The target, a DUF1778 domain-containing protein: MRTTKATLAVERLKTRTGNTRYAAVSMPGDLFYLTDRSSGTAEKLCAPLPPDEFVAFVNAIAPPAPRKASKLDVAFEEKIRNAKR

The starting antibody Fv: VH: EVQLVESGGGLVQPGGSLRLSCAASGFTLSKYLMNWVRQAPGKGLEWVGQIHKYQNVTTTHYAESVKGRFTISRDDSKNSLYLQMNSLKTEDTAVYYCARLPFNTPDSFDYWGQGTTVTVSS VL: DIVMTQTPLSLSVTPGQPASISCKSSQSLLDPLGVQSLNWVLQKPGQSPQRLIYEASKRDSGVPDRFSGSGSGTDFTLKISRVEAEDVGVYYCMQNLFLYTFGQGTKLEIK

Predicted starting complex, target first:
């Protein structure tokens, strides 16, 4: 299976949305468009795009929520705060 | 019933600007790929550009002949499509149609407006 | 850039006789999903364009079966088996593989 940045972007989209029906379709001229087969037929979601524009389009779909502070981040901030007392 | 009604055409001098509107009814405009297509007097059809919204992402595409001069936008609260035309040239003289393109197959214009006429002349 | 070439550019037909319009593209219109990305659009006198045929051979809703589309790859044909007075207008082919490009149009008139 050949891995491209277009293919990787779609795999990340599937993971973050839970929708396994997304697919990248390769076109002549190094172009890609995104489809969704959730309705039973391939629904085309964009015009054919160069790799960087395609990846930007896919990455913008349902972006992840802002990262919450990790336990490490919180513990580090508390350590700093307590040291300044 | 699906309807598309263009407006805002008129006479303008070369180098001028004009904004066209397309009022949509009978469907939710943001659920479709919306396009502008033009027809110069006595000539054939020419695709101008497209605006598409998928979820939180909006994309636009333009014919090379208008890129950098024309901007497509929409106002979902008014269910309306717009074409801002800047740096107009005499060759932009045409009837401008808005046209709807469904997400599902076929990838082809299924409804057209009546058109609005733009004349770019000294 | 895909160039779309129609022939003839003008056609005059006796009512009840067949008509045939050719559309050729500078490259194949077959998409990766197996669809022929070719459409036919009719613009009747004084009217807005309307979709006639999509995916090379599929008639839009309400289009009479005297209209048929055929072809694949780079060569496509629209046929009208028996031309009627209401068929007068300009016929455009349009590719939708890479955005959209129209042919020059074929004007159909009645003799």
């Amino acid at each position: 299976m050949r891995t491209t940045k277009a293919t990787l972007a779609v795999e990340r989209l599937k993971t973050r949305t839970g929708n396994t029906r997304y697919a990248a379709v390769s076109m002549p001229g190094d172009l890609f468009y995104l489809t969704d087969r959730s309705s039973g037929t391939a629904e085309k979601l964009c015009a054919p795009l160069p790799p960087d524009e395609f990846v930007a389009f896919v990455n913008a779909i349902a972006p992840p929520a802002p990262r919450k502070a990790s336990k490490l981040d919180v513990a580090f901030e508390e350590k700093i705060r307590n040291a300044k007392r | 019933e699906v309807q598309l009604v263009e407006s805002g055409g008129g006479l303008v001098q070369p180098g001028g600007s004009l904004r066209l509107s397309c009022a949509a009814s009978g469907f939710t405009l943001s659920k479709y790929l919306m396009n502008w297509v033009r027809q110069a007097p006595g000539k054939g059809l020419e695709w101008v550009g497209q605006i598409h919204k998928y979820q939180n992402v909006t994309t636009t595409h333009y014919a090379e002949s208008v890129k950098g001069r024309f901007t497509i936008s929409r106002d979902d609260s008014k269910n309306s499509l717009y074409l801002q035309m800047n740096s107009l040239k005499t060759e932009d003289t045409a009837v401008y149609y808005c046209a709807r393109l469904p997400f599902n197959t076929p990838d082809s214009f299924d409804y057209w407006g009546q058109g609005t006429t733009v004349t770019v002349s000294s | 850039d895909i160039v779309m070439t129609q022939t003839p550019l003008s056609l005059s037909v006796t009512p009840g006789q067949p008509a045939s319009i050719s559309c050729k593209s500078s490259q194949s219109l077959l998409d990766p999903l197996g669809v022929q990305s070719l459409n036919w659009v009719l613009q009747k006198p004084g009217q807005s364009p309307q979709r006639l045929i999509y995916e090379a051979s599929k008639r839009d809703s309400g289009v009479p079966d005297r209209f048929s589309g055929s072809g694949s790859g780079t060569d496509f044909t629209l046929k009208i088996s028996r031309v009627e007075a209401e068929d007068v207008g300009v016929y455009y082919c349009m590719q939708n593989l890479f955005l959209y490009t129209f042919g020059q149009g074929t004007k159909l008139e009645i003799k």

The site combined target strands bearing Tyr22, Val25, Met27, Leu31 and Tyr33, a loop running from Ala42 to Leu49, and a helix bearing Phe57 and Ala60. The light chain covered the strands, with Pro32, Leu33, Leu97 and Phe98 supplying nonpolar contact and Asp31 hydrogen-bonding to target Tyr33. The heavy chain met the loop and helix, mainly through CDR-H2. Residues are numbered sequentially along each chain, not by an antibody convention.

All structures and outcomes described here were computed predictions, and none was measured at the bench. Each mutant was made from, and compared with, the best design up to that point, called the parent sequence.

## Mutant 1: heavy His52→Tyr

Heavy His52, in CDR-H2, lay against target Leu45 and hydrogen-bonded to its backbone. With tyrosine in its place, predicted affinity fell sharply. The mutant could not be placed reliably on the target, so its contacts were unknown. The longer ring may have been unable to keep the histidine's bond or find room in these surroundings.

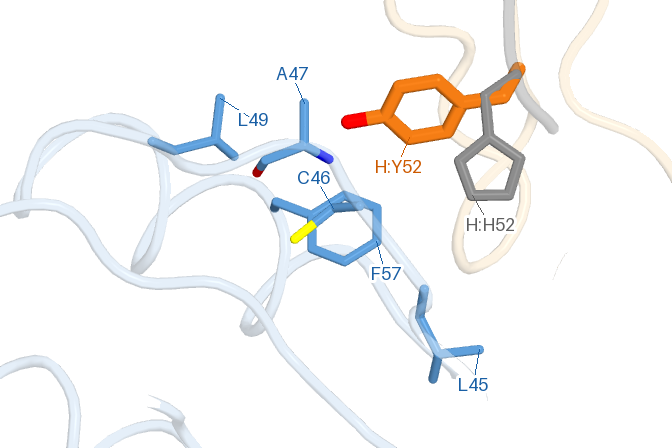
Heavy His52→Tyr overlaid on the parent pose near target Leu45, Cys46 and Ala47, with the old side chain gray, the new one orange and target residues blue. Here and below, any dashes link polar atoms that lie close in one sampled model; the text goes by what most predictions agree on, which may be fewer bonds.

## Mutant 2: light Pro32→Gly + Phe98→Val

Light Pro32, in CDR-L1, touched target Val25 and Met27, while light Phe98, in CDR-L3, touched Met27 and Leu31. Shrinking both brought a large fall in predicted affinity, and no dependable complex emerged. Both replacements removed nonpolar surface around target Met27, and glycine may also have loosened the loop, but their effects could not be separated.

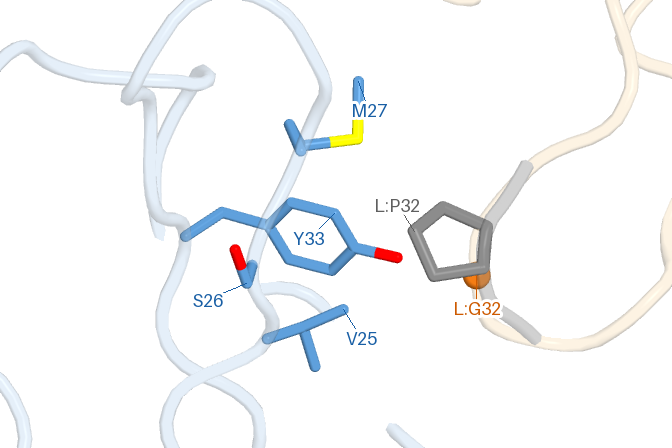
Light Pro32→Gly overlaid on the parent pose beside target Val25, Met27 and Tyr33.

## Mutant 3: heavy His52→Phe + light Pro32→Val

These replacements altered the histidine bonded to target Leu45 and the proline resting on Val25 and Met27. Predicted affinity fell steeply, leaving the binding geometry uncertain. Phenylalanine cannot form a side-chain hydrogen bond, and valine lacks proline's restraint on the backbone; either loss could have been responsible.

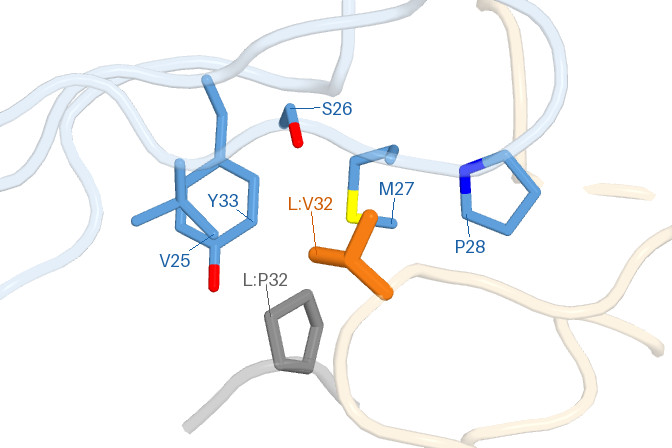
Light Pro32→Val with target Val25, Met27, Pro28 and Tyr33.

## Mutant 4: heavy Asp107→Thr + light Pro32→Leu

Heavy Asp107, in CDR-H3, had no persistent contact with the target, whereas light Pro32 sat directly on its strands. The double mutant fell far below the parent sequence in predicted affinity and had no well-defined placement. Leucine may have fitted the proline's niche poorly, or the aspartate may have supported the shape of its own loop.

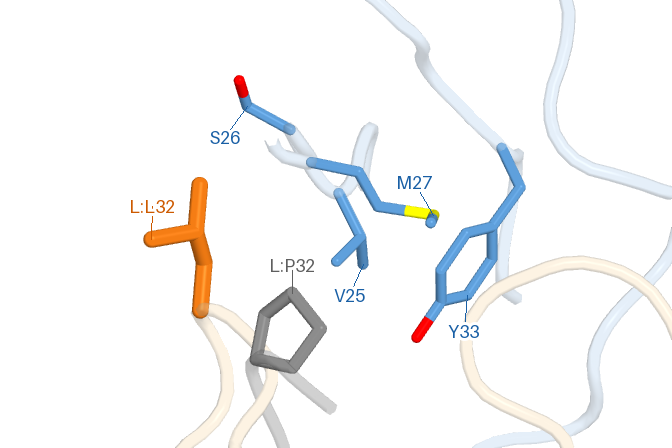
Light Pro32→Leu with target Val25, Met27 and Tyr33.

## Mutant 5: light Leu33→Pro

Light Leu33, in CDR-L1, leaned on target Val25 and Tyr33. Predicted affinity fell when it became proline. The new residue only grazed those two side chains, and heavy Phe103 lost its contact with target Leu45. Proline's compact ring probably lacked the reach that leucine had provided.

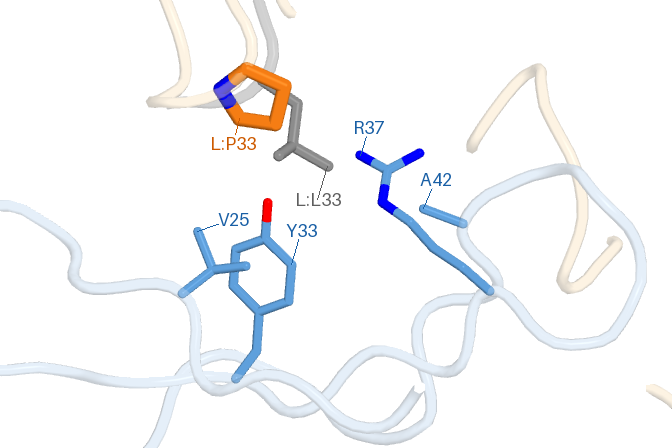
Light Leu33→Pro with target Val25, Tyr33, Arg37 and Ala42.

## Mutant 6: light Pro32→Glu + Phe98→Tyr

Two light-chain residues that shared target Met27 were exchanged for more polar ones. The result was a steep fall in predicted affinity, with no trustworthy model of the complex. Burying a carboxylate or a hydroxyl against nonpolar side chains costs hydration without offering a hydrogen bond in return, which may explain the loss.

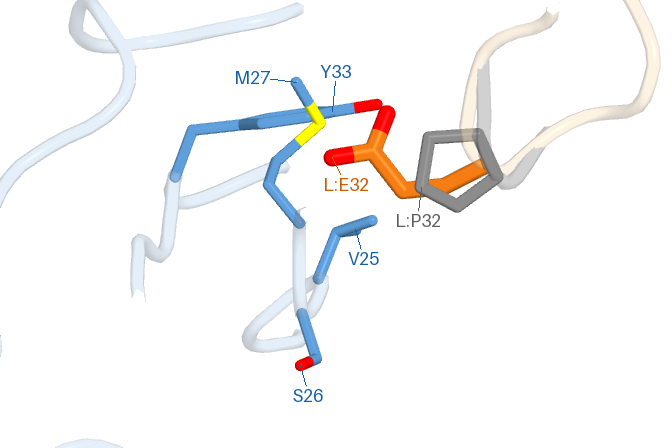
Light Pro32→Glu overlaid on the parent pose beside target Val25, Met27 and Tyr33.

## Mutant 7: heavy Gln50→Arg + Asp107→Leu

Neither heavy Gln50, in CDR-H2, nor heavy Asp107 touched the target consistently. On their replacement, predicted affinity fell greatly and the Fv's position became uncertain. Direct contacts did not explain this. Adding a positive charge while removing a negative one might have disturbed the antibody's own loops.

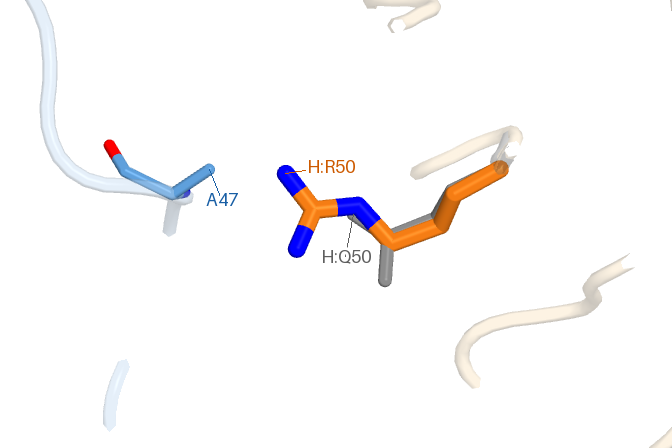
Heavy Gln50→Arg overlaid on the parent pose near target Ala47.

## Mutant 8: heavy Pro106→Phe

Heavy Pro106, in CDR-H3, made no lasting contact with the target. With phenylalanine there, predicted affinity rose sharply, and this mutant became the parent sequence. The new ring rested against target Lys44. A lysine carries its charge at the end of a long hydrocarbon stem, which probably offered the ring a useful packing surface. Releasing proline's backbone constraint may also have helped.

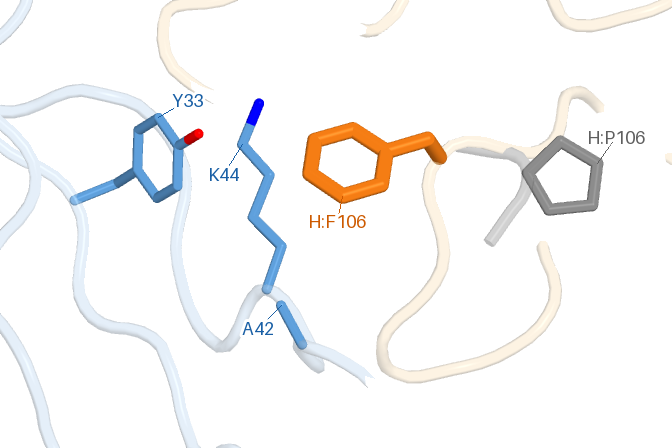
Heavy Pro106→Phe with target Tyr33, Ala42 and Lys44.

## Mutant 9: heavy His52→Tyr + light Leu33→Pro

Two earlier replacements were combined in the presence of heavy Phe106, affecting the histidine on target Leu45 and the leucine on Val25 and Tyr33. Predicted affinity fell far below that of the new parent sequence.

Heavy Tyr52 met target Cys46 and hydrogen-bonded to the backbone of Ala47, while light Pro33 scarcely reached the leucine's former partners. Heavy Tyr54 gained packing against target Tyr22, light Asp31 formed a salt bridge with Lys44, and heavy Thr59 left Phe57. The proline, unfavorable by itself earlier, plausibly contributed to the fall, although the tyrosine could have as well.

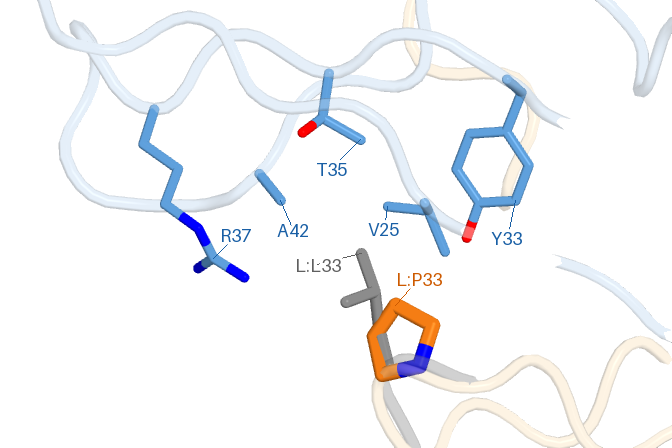
Light Leu33→Pro with target Val25, Tyr33, Thr35 and Ala42.

## Mutant 10: light Pro32→Leu + Phe98→Tyr

In the parent sequence, light Pro32 covered target Val25 and Met27, and light Phe98 lay among Met27, Leu31 and Pro48. Replacing them caused a large fall in predicted affinity, and no reliable arrangement of the partners was found. The patch may have had little tolerance for extra bulk or a hydroxyl, even with heavy Phe106 present.

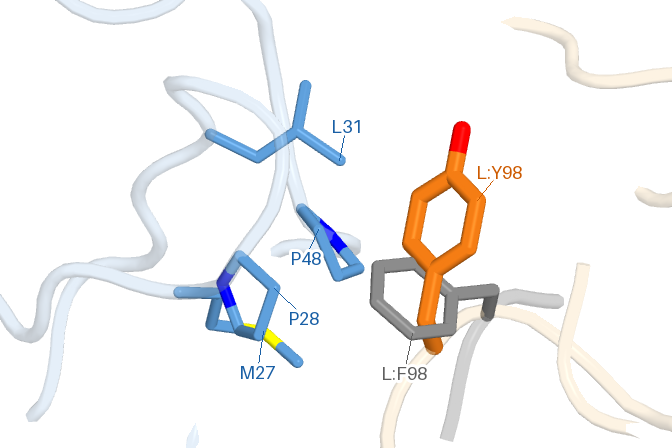
Light Phe98→Tyr with target Met27, Pro28, Leu31 and Pro48.

## Mutant 11: heavy Leu33→Ala + His52→Tyr

Heavy Leu33, in CDR-H1, had no regular target contact, while heavy His52 still held the backbone of target Leu45. Predicted affinity rose, and both replacements were carried forward.

Heavy Tyr52 again lay against target Cys46 and bonded to the Ala47 backbone, and heavy Ala33 made no steady contact. Heavy Phe106 extended its packing to target Leu45 and Cys46, and light Asp31 gained the salt bridge with Lys44. Contacts of heavy Thr59 with target Phe57 and of light Leu33 with Val25 lapsed.

Tyrosine at heavy position 52 had appeared in two much poorer mutants, so its value seemed to depend on context. The small alanine may have made room for it, but that replacement was never examined alone.

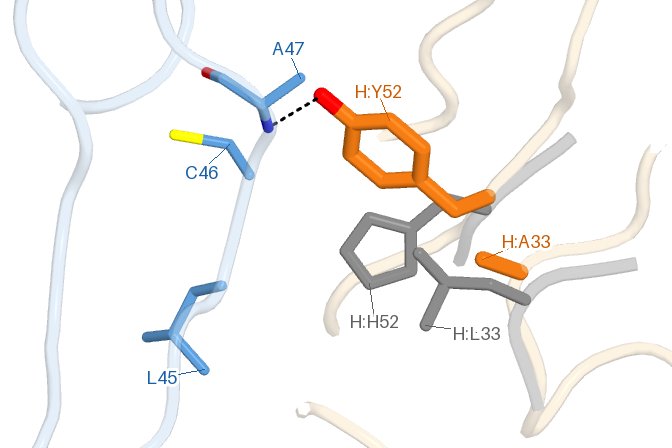
Heavy Leu33→Ala + His52→Tyr with target Leu45, Cys46 and Ala47.

## Mutant 12: heavy Leu101→Ala + Ser108→Gly

Both of these CDR-H3 residues lacked stable contact with the target, and both were made smaller. A rise in predicted affinity made this mutant the parent sequence. Neither new residue engaged the target, but light Leu33 now reached target Ala42 and Lys44. The benefit was presumably indirect, perhaps a resettling of neighboring loops, and could not be assigned to either replacement.

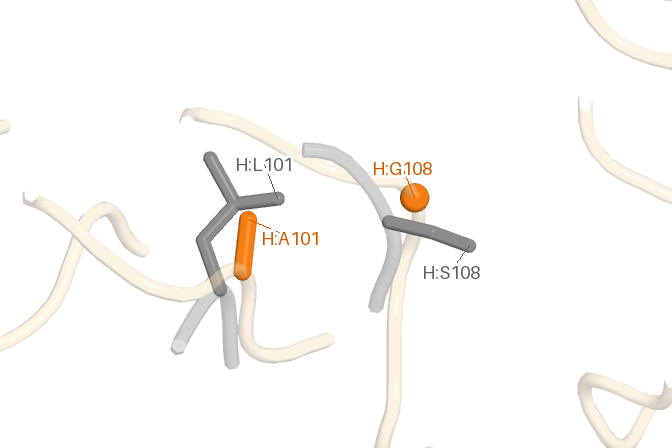
Heavy Leu101→Ala + Ser108→Gly, with no target residue near enough to be drawn.

## Mutant 13: light Asp31→Glu + Leu33→Pro

Light Asp31 hydrogen-bonded to target Tyr33 and paired with the charge of Lys44, while light Leu33 touched Tyr33, Ala42 and Lys44. Predicted affinity fell heavily in the double mutant. Light Glu31 kept both polar interactions and also lay against the lysine, but light Pro33 had no steady contact, and the unchanged light Pro32 lost target Val25 and Met27. Preserving the polar bonds apparently could not make up for the loop's lost nonpolar fit.

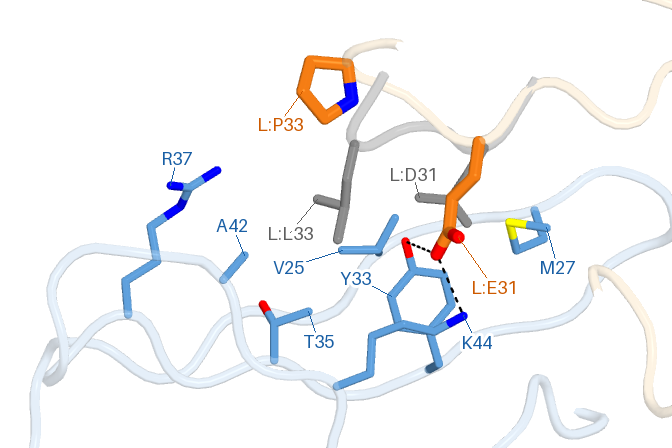
Light Asp31→Glu + Leu33→Pro with target Val25, Met27, Tyr33, Ala42 and Lys44.

## Mutant 14: heavy Tyr52→His + Phe106→Val

Heavy Tyr52 engaged target Cys46 and Ala47, and heavy Phe106 spanned Lys44, Leu45 and Cys46. With histidine restored and valine introduced, predicted affinity fell. Heavy His52 merely brushed target Leu45, without its original hydrogen bond, and heavy Val106 reached only Lys44. Although heavy Thr59 regained target Phe57, the smaller side chains together probably covered too little of the target loop.

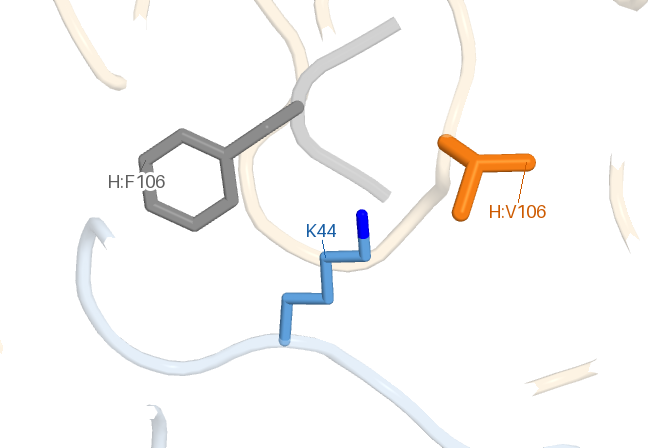
Heavy Phe106→Val beside target Lys44, with the parent overlaid on the mutant's pose.

## Mutant 15: heavy Val57→Ile + Asn104→His

Heavy Val57, in CDR-H2, sat against target Phe57, Ala60 and Ile61. Heavy Asn104, in CDR-H3, touched target Glu43 and shared a backbone-to-backbone hydrogen bond with Lys44. Predicted affinity was essentially unchanged, and the parent sequence was retained. Both new residues kept these contacts, though heavy Phe106 lost target Leu45. The tolerance was plausible, since isoleucine resembles valine and a main-chain bond need not depend on a particular side chain.

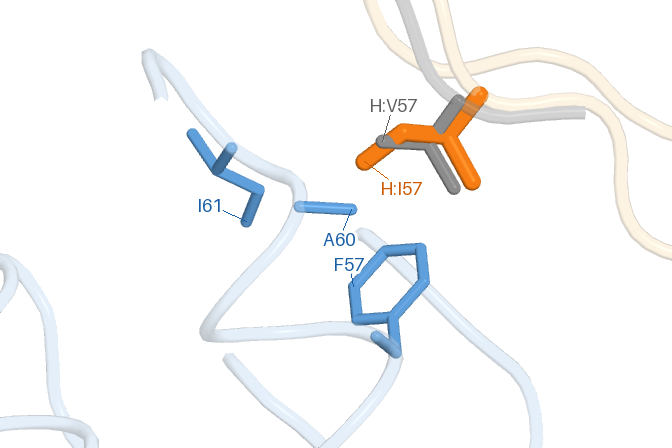
Heavy Val57→Ile with target Phe57, Ala60 and Ile61.

## Mutant 16: light Leu97→Met

Light Leu97, in CDR-L3, rested on target Met27. Methionine left predicted affinity about level and was not carried forward. It kept that contact and also reached target Pro28, but the added packing may have been offset by the cost of ordering a more flexible side chain.

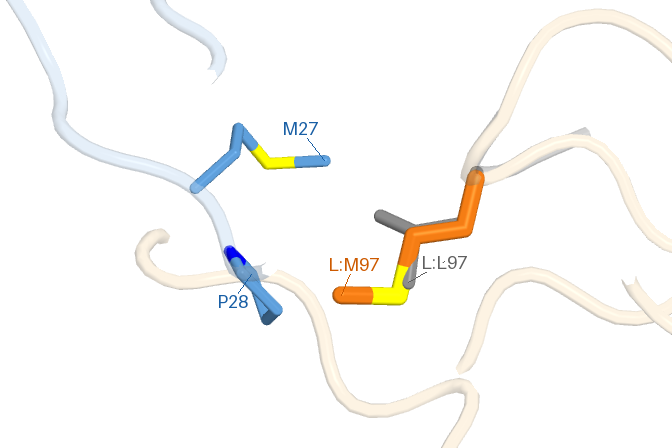
Light Leu97→Met with target Met27 and Pro28.

## The resulting design

The best design overall was mutant 12: VH: EVQLVESGGGLVQPGGSLRLSCAASGFTLSKYAMNWVRQAPGKGLEWVGQIYKYQNVTTTHYAESVKGRFTISRDDSKNSLYLQMNSLKTEDTAVYYCARAPFNTFDGFDYWGQGTTVTVSS VL: DIVMTQTPLSLSVTPGQPASISCKSSQSLLDPLGVQSLNWVLQKPGQSPQRLIYEASKRDSGVPDRFSGSGSGTDFTLKISRVEAEDVGVYYCMQNLFLYTFGQGTKLEIK

It carried heavy Leu33→Ala + His52→Tyr + Leu101→Ala + Pro106→Phe + Ser108→Gly, with the light chain unchanged. Its predicted affinity was far above that of the starting Fv, and its interface was modelled with confidence.

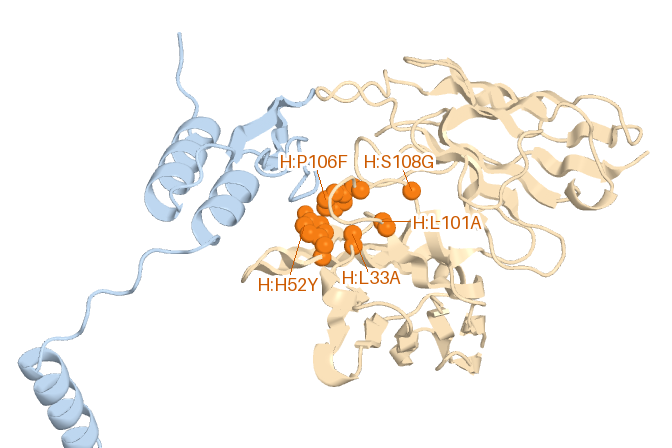
The whole final complex, with the target pale blue, the binder pale orange and side chains that differ from the start shown as orange spheres.

Along the target loop from Glu43 to Ala47, the predictions favored aromatic packing combined with hydrogen bonds to the backbone. Phenylalanine at heavy position 106 had the clearest support. Tyrosine at heavy 52 was favored only in company with heavy Ala33 and Phe106, and small residues at heavy 101 and 108 were favored as a pair. Around the helix, the modelled interface retained heavy Tyr54 bonded to target Tyr22, heavy Asn56 bonded to the backbone of Ala60 and Ala62, and a branched nonpolar residue, valine or isoleucine, at heavy 57.

On the target strands, the predictions favored a close nonpolar fit around Met27, supplied by light Pro32, light Phe98 and either leucine or methionine at light 97. Beside these, they favored aspartate at light 31 and leucine at light 33, both engaging target Tyr33 and Lys44. They argued against proline at light 33 and against shrinking heavy Tyr52 and Phe106 together. Every mutant that replaced light Pro32, light Phe98, heavy Gln50 or heavy Asp107 also fell sharply in predicted affinity, so those residues appeared safest left alone, although none was replaced in isolation.